Client: The target is 4a-hydroxytetrahydrobiopterin dehydratase: MLVATSCILRSYPLYTTLFRRNMSKLSESQRDTLLKPLLDSNGWAMVTDRDAIKKSYVFSDFNEAFGFMSRVALRADKVDHHPEWFNVYNKVEVTLSTHDCQGLSTRDVDLAKFCDKVAKASKQ

The starting nanobody is: QLQLVESGGGLVQAGGSLRLSCTASGSALYMGWFRQGPGKEREFVAVIPTSSGSTYYVDSVKGRFTISRDNAKNTLYLQMNSLKSEDTAVYYCAAMASPTYMRFYWGKGTRVTVSS

The predicted pose of the binder on its target:
Amino acid sequence: MLVATSCILRSYPLYTTLFRRNMSKLSESQRDTLLKPLLDSNGWAMVTDRDAIKKSYVFSDFNEAFGFMSRVALRADKVDHHPEWFNVYNKVEVTLSTHDCQGLSTRDVDLAKFCDKVAKASKQ
Amino acid sequence: QLQLVESGGGLVQAGGSLRLSCTASGSALYMGWFRQGPGKEREFVAVIPTSSGSTYYVDSVKGRFTISRDNAKNTLYLQMNSLKSEDTAVYYCAAMASPTYMRFYWGKGTRVTVSS
Repeated sequence: MLVATSCILRSYPLYTTLFRRNMSKLSESQRDTLLKPLLDSNGWAMVTDRDAIKKSYVFSDFNEAFGFMSRVALRADKVDHHPEWFNVYNKVEVTLSTHDCQGLSTRDVDLAKFCDKVAKASKQ
Repeated sequence: QLQLVESGGGLVQAGGSLRLSCTASGSALYMGWFRQGPGKEREFVAVIPTSSGSTYYVDSVKGRFTISRDNAKNTLYLQMNSLKSEDTAVYYCAAMASPTYMRFYWGKGTRVTVSS
């Protein structure tokens, strides 16, 4: 198996295992403890027919919406994990899923929390 | 991959002007300028959606900076007037090229130094 970076080394079992935790689908336990709060309390919803979550944010104007998108994109670059998005004026819809595992991973949960943090700091 | 090349940075006295340019190798939905001052995080300066003429600025540069775009040359500009020492930064051209992924493409940056 090639790692997503084209570097598969049979002599790296521990590294591969630790790296793959962030790339693996959420377990049932992780869905209960990590995902459920986002769905129940923070306005995220499951996407129909896809193991993905989405949330829409409404800001006071485009400047605030673009500020939100800019901050999220900068974090996405840093962690090498990028949301899907749609923007019209002051509205931004964010969709999160992990292509490498064809579903939700802890990276999606982490970015969802960051999006909520950024949006809370923005004028809505 | 979308490539962005900035130019126009340099040393300028407070109160002076500079014009930054950024040439893009392809299409984008949004193009803008960010800057990173000494010891600071990269911050938004100005943005222009390529499908409209609307422009947006961080408050600290409103009235002093003007973002514009030449579609024929696929070039983004930032006219910086009434420069202040706090405008000293590396200025980065940025673009969002696709509605599918929330991802910026970045230039390498061009340095602007405003001396007193």

Consultant: Every structure I describe, and every gain, loss or unchanged result, is a computational estimate rather than a measurement.

Client: Numbering sequentially along each chain, the first round makes M102→L/F104→L in the nanobody. What happens?

Consultant: The pair is predicted to boost binding and becomes the reference, the design we build on. Like the methionine, L102 nestles among the target's M69, V72, A73, P83 and W85, and it adds a backbone hydrogen bond to target H82. The smaller L104 keeps target A73 but gives up F66 and S70. Meanwhile, binder M96 reaches target F66, and binder W106 loses its hydrogen bond to target D77. Leucine may fit the hydrophobic patch better, but this round cannot separate the two mutations.

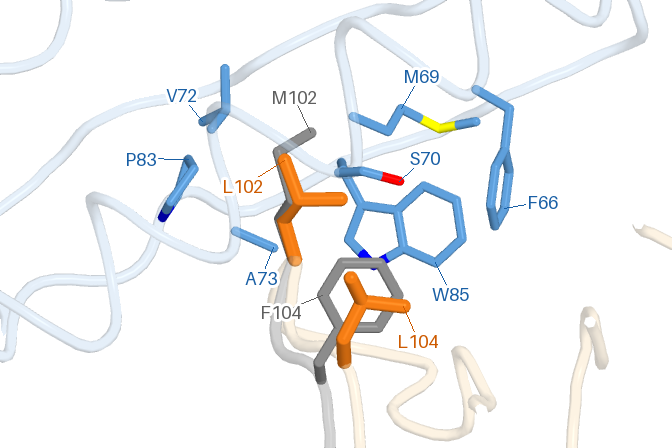
M102→L/F104→L near target F66, M69, A73 and W85, with old side chains in gray, new ones in orange and target residues in blue. These views use one predicted model apiece and draw its polar contacts as dashes; a bond that most other predictions lack is treated as absent in the text.

Client: What does M96→F do?

Consultant: It scores above the reference and is carried forward. The methionine touches the target's F66 and M69, and phenylalanine keeps both while adding A73 and W85. A broad, rigid ring probably covers this nonpolar surface more fully. Binder L102 loses its new bond to target H82, so that bond appears dispensable.

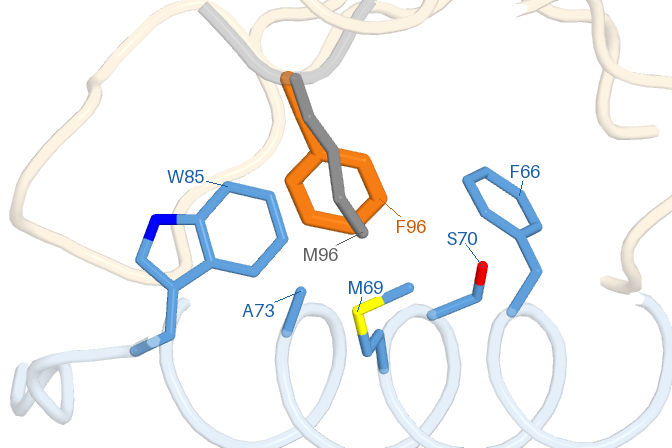
M96→F beside target F66, M69, S70, A73 and W85.

Client: How about T100→V?

Consultant: Predicted binding is stronger, so V100 joins the reference. Both residues make the same backbone-to-backbone hydrogen bond with W85, on a target strand, so the contacts don't explain the gain. Valine swaps a hydroxyl for a methyl and may favor the extended backbone shape that strand pairing needs.

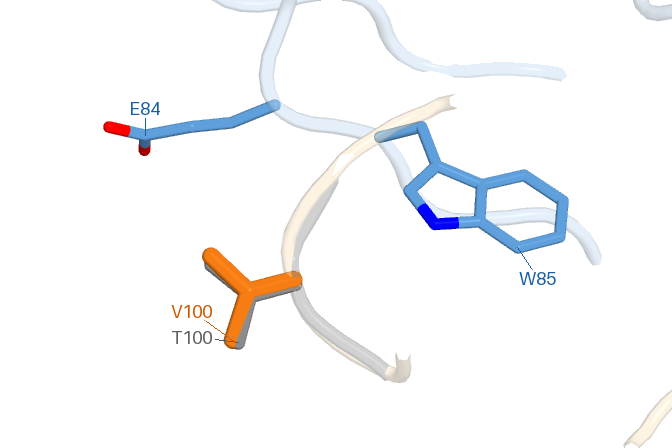
T100→V next to target E84 and W85.

Client: And S52→D?

Consultant: Predicted binding is essentially unchanged, and we keep serine. It has no consistent contact with the target, and aspartate only grazes target Y89. A charge at this rim probably stays mostly in water.

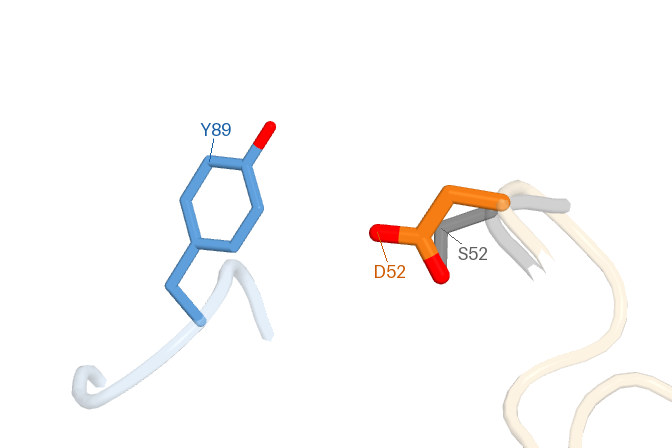
S52→D with target Y89.

Client: What comes of P49→W/Y56→L?

Consultant: This variant scores far below the reference and is dropped. Binder P49 and Y56 both rest against target F62, with Y56 also touching target N63. After the mutations, the nanobody cannot be placed reliably, so there are no new contacts to read. Tryptophan might crowd the site, or leucine might cover too little of it.

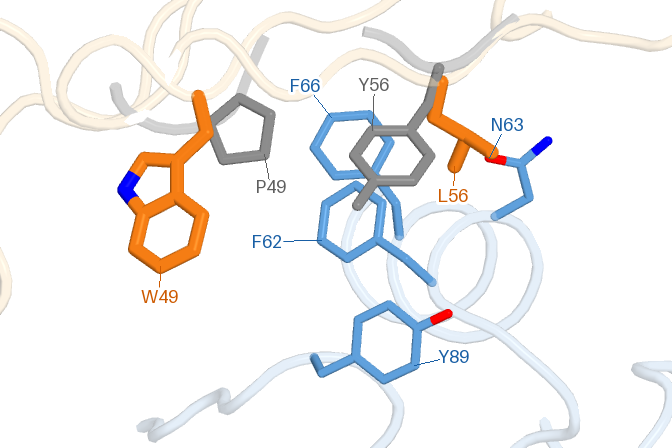
P49→W/Y56→L laid onto the earlier design's pose, near target F62, N63, F66 and Y89.

Client: What about P49→I/L102→M?

Consultant: Together they are predicted to diminish binding sharply, so neither stays. I49 still meets target F62, while M102 keeps most of leucine's contacts but loses target A73. A salt bridge appears between binder R103 and target D77, evidently without compensating. The lost contact makes position 102 a suspect, though the pair alone cannot settle that.

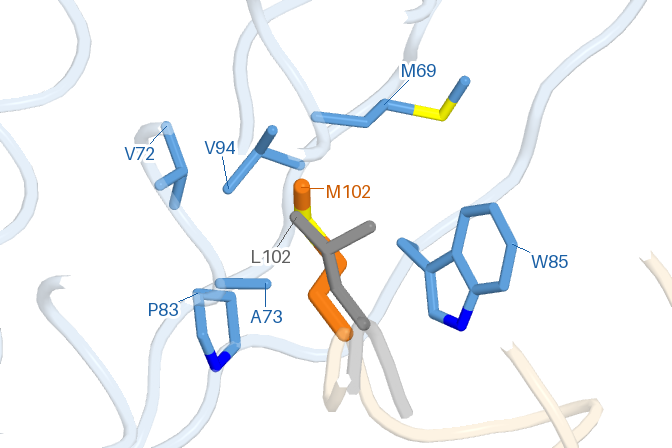
L102→M among target M69, V72, A73, P83 and W85.

Client: How does Y101→F fare?

Consultant: Predicted binding is much weaker, and tyrosine stays. Y101 lies against the target's H82 and E84 and makes a backbone hydrogen bond to its W85. Phenylalanine keeps the latter two but loses H82. Around target W85, binder F96 loses its contact and binder S98 its hydrogen bond, although binder L29 gains a contact. The hydroxyl may suit the polar H82 and E84 of the target and help seat the whole loop.

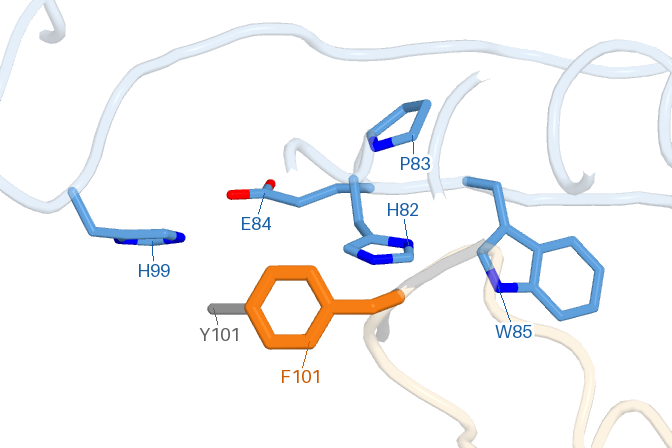
Y101→F near target H82, P83, E84 and W85.

Client: What is the result of V100→N?

Consultant: By the model, the nanobody is far less likely to bind, so we retain valine. The backbone pairing with target W85 disappears, leaving asparagine just brushing the target's P83, E84 and W85. Threonine and valine both branch at the beta carbon and favor extended strands, whereas asparagine often favors turns. The side chain may therefore matter through the backbone shape it encourages.

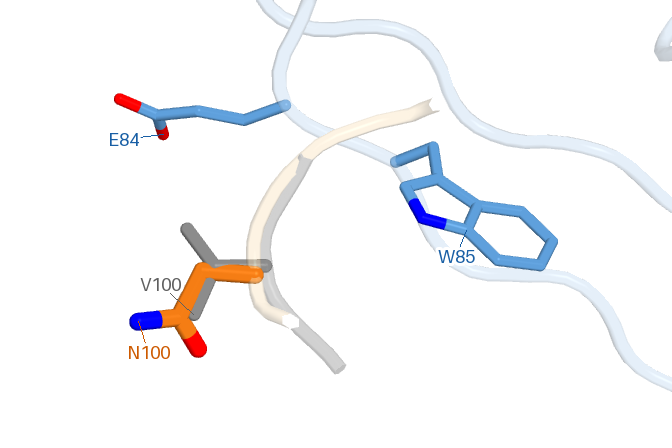
V100→N beside target E84 and W85.

Client: And the round with Y30→H/F96→Q?

Consultant: It is predicted to destabilize the complex severely and is discarded. In the reference, Y30 touches the target's F62, F66 and W85 and hydrogen bonds to its N87, while binder F96 covers the adjoining hydrophobic surface. The variant has no dependable placement. More polar side chains probably suit this aromatic patch poorly, but I cannot divide the blame between them.

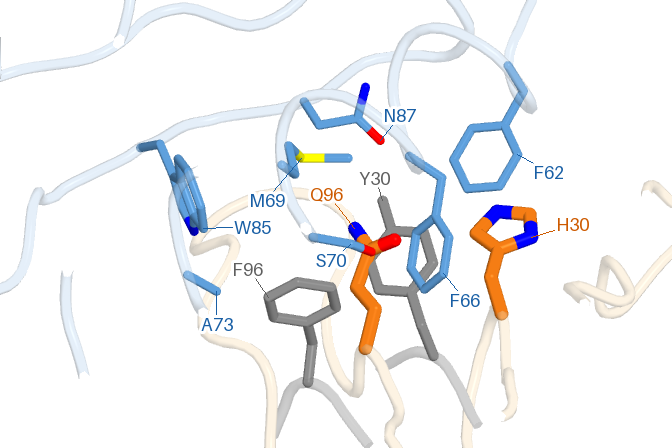
Y30→H/F96→Q with target F62, F66, M69, W85 and N87.

Client: What happens with M31→L?

Consultant: It is predicted to stabilize the complex, and L31 enters the reference. Neither residue makes a lasting contact with the target, so the interface offers no direct explanation. Leucine might improve the nanobody's own packing and steady its neighbor Y30.

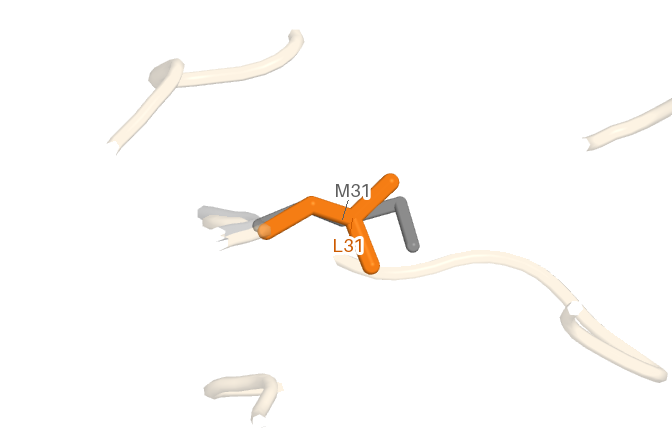
M31→L, with no target residue close enough to be drawn.

Client: What does P49→Q give?

Consultant: It scores about level with the reference, so proline remains. Glutamine gives up the contact with target F62, while binder L29 picks up target W85. Proline's contact therefore seems expendable, or at least easy to offset.

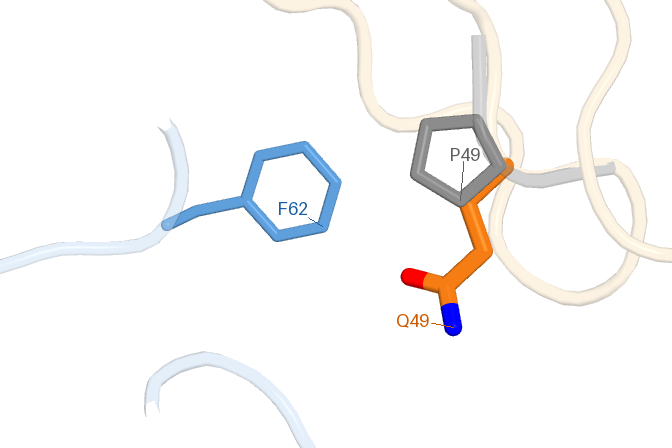
P49→Q near target F62.

Client: What is the effect of S98→Y?

Consultant: It is predicted to diminish binding greatly, so serine stays. S98 makes a backbone hydrogen bond to target W85, and with tyrosine there, no trustworthy arrangement of the two proteins emerges. A bulky ring may not fit where the binder's loop runs so close to the target's strand, though there are no new contacts to confirm that.

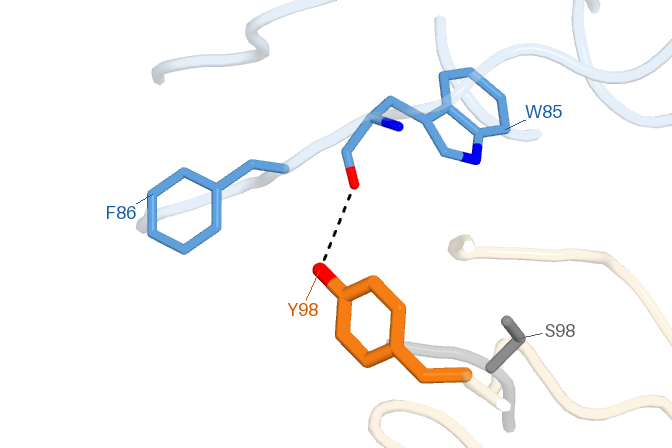
S98→Y next to target W85 and F86.

Client: How does Y56→M turn out?

Consultant: Predicted binding is far weaker, and the mutation is rejected. Tyrosine leans on target F62, whereas methionine meets target N63 and F66 instead. Its neighbors suffer too: binder P49 loses target F62, and both binder F44's contact and binder Y57's backbone hydrogen bond with target N63 vanish. The ring seems to hold this side of the interface in an arrangement that a flexible chain cannot maintain.

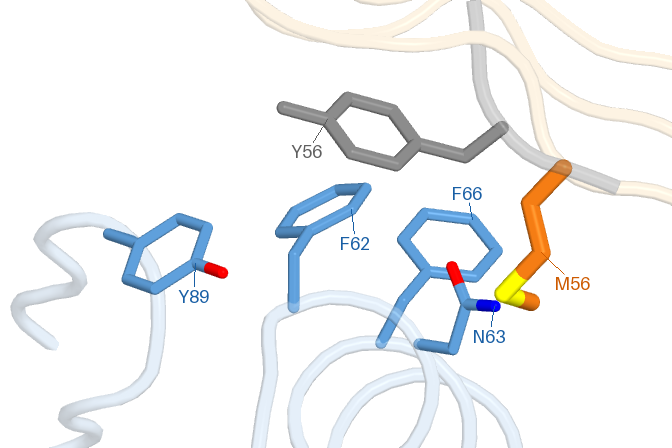
Y56→M beside target F62, N63, F66 and Y89.

Client: And L29→T?

Consultant: It makes no appreciable difference to predicted binding, and leucine is kept. Either residue only skims target W85. Binder Y101 gains a contact with target H82 and binder P49 loses one with target F62, but position 29 itself looks peripheral.

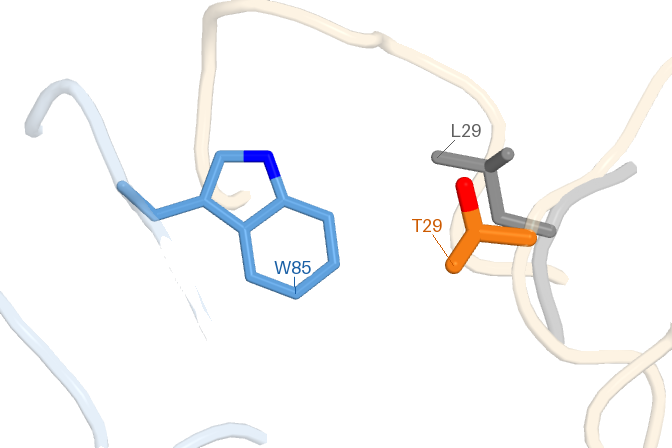
L29→T with target W85.

Client: What does L102→M do on its own?

Consultant: It scores far below the reference, so leucine stays. Methionine preserves the backbone pairing with target P83 and still touches the target's M69, V72, P83 and W85, but again loses A73. Binder F44 also loses its contact with target N63. Branched leucine probably fills this pocket better than a slender, flexible chain does. This mutation alone could account for the drop with P49→I/L102→M, and it suggests that M102→L contributes to the first round's gain.

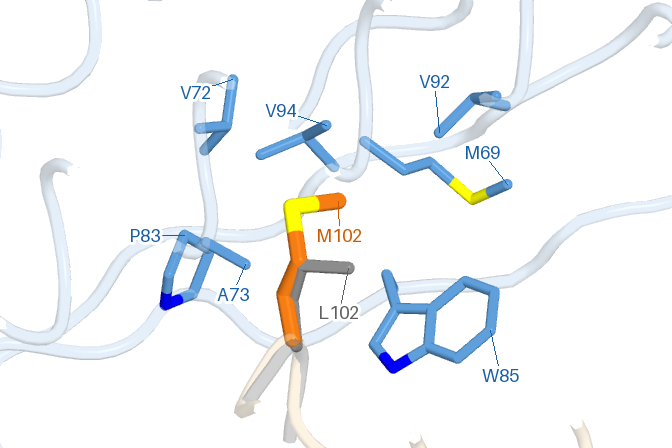
L102→M amid target M69, V72, A73, P83 and W85.

Client: How about L104→M?

Consultant: Predicted binding stays about the same, and the reference keeps leucine. Both side chains touch target A73, and methionine also reaches S70 on the same helix. Extra contact with that small polar residue seems to bring little, so position 104 looks more tolerant of this swap than position 102.

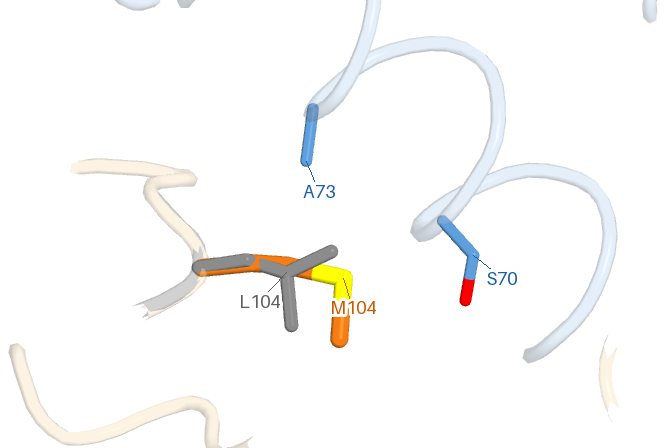
L104→M near target S70 and A73.

Client: Which design comes out best overall?

Consultant: The reference carrying M31→L/M96→F/T100→V/M102→L/F104→L scores far above the starting nanobody, and its interface is predicted with confidence. Its sequence is: QLQLVESGGGLVQAGGSLRLSCTASGSALYLGWFRQGPGKEREFVAVIPTSSGSTYYVDSVKGRFTISRDNAKNTLYLQMNSLKSEDTAVYYCAAFASPVYLRLYWGKGTRVTVSS

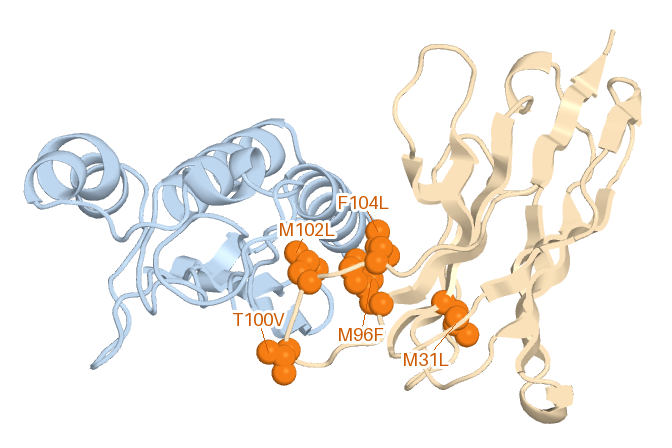
The whole final complex, with the target in pale blue, the nanobody in pale orange and the side chains that differ from the start as orange spheres.

Client: So what does this target want from a binder?

Consultant: The predictions favor closely fitted hydrophobic cover over the target's helical F62, F66, M69, V72 and A73 and the neighboring W85. On the binder, that means phenylalanine at 96, leucine at 102 and tyrosine at 56. Binder Y30 also spans the aromatic patch and bonds to target N87, although no round tests it alone.

They also favor a loop that hydrogen bonds along the target's P83 to W85, with a small serine at binder position 98, a beta-branched residue at 100, preferably valine, and tyrosine with its hydroxyl at 101. Leucine is preferred at 31 despite having no regular target contact, while positions 29, 49, 52 and 104 each tolerate the single mutation tried there.

The changes to avoid, by these predictions, are bulk at 98, asparagine at 100, phenylalanine at 101, methionine at 56 or 102, and more polar residues at 30 and 96 together. Hydrophobicity alone appears insufficient, since each central side chain also needs a shape that suits its site.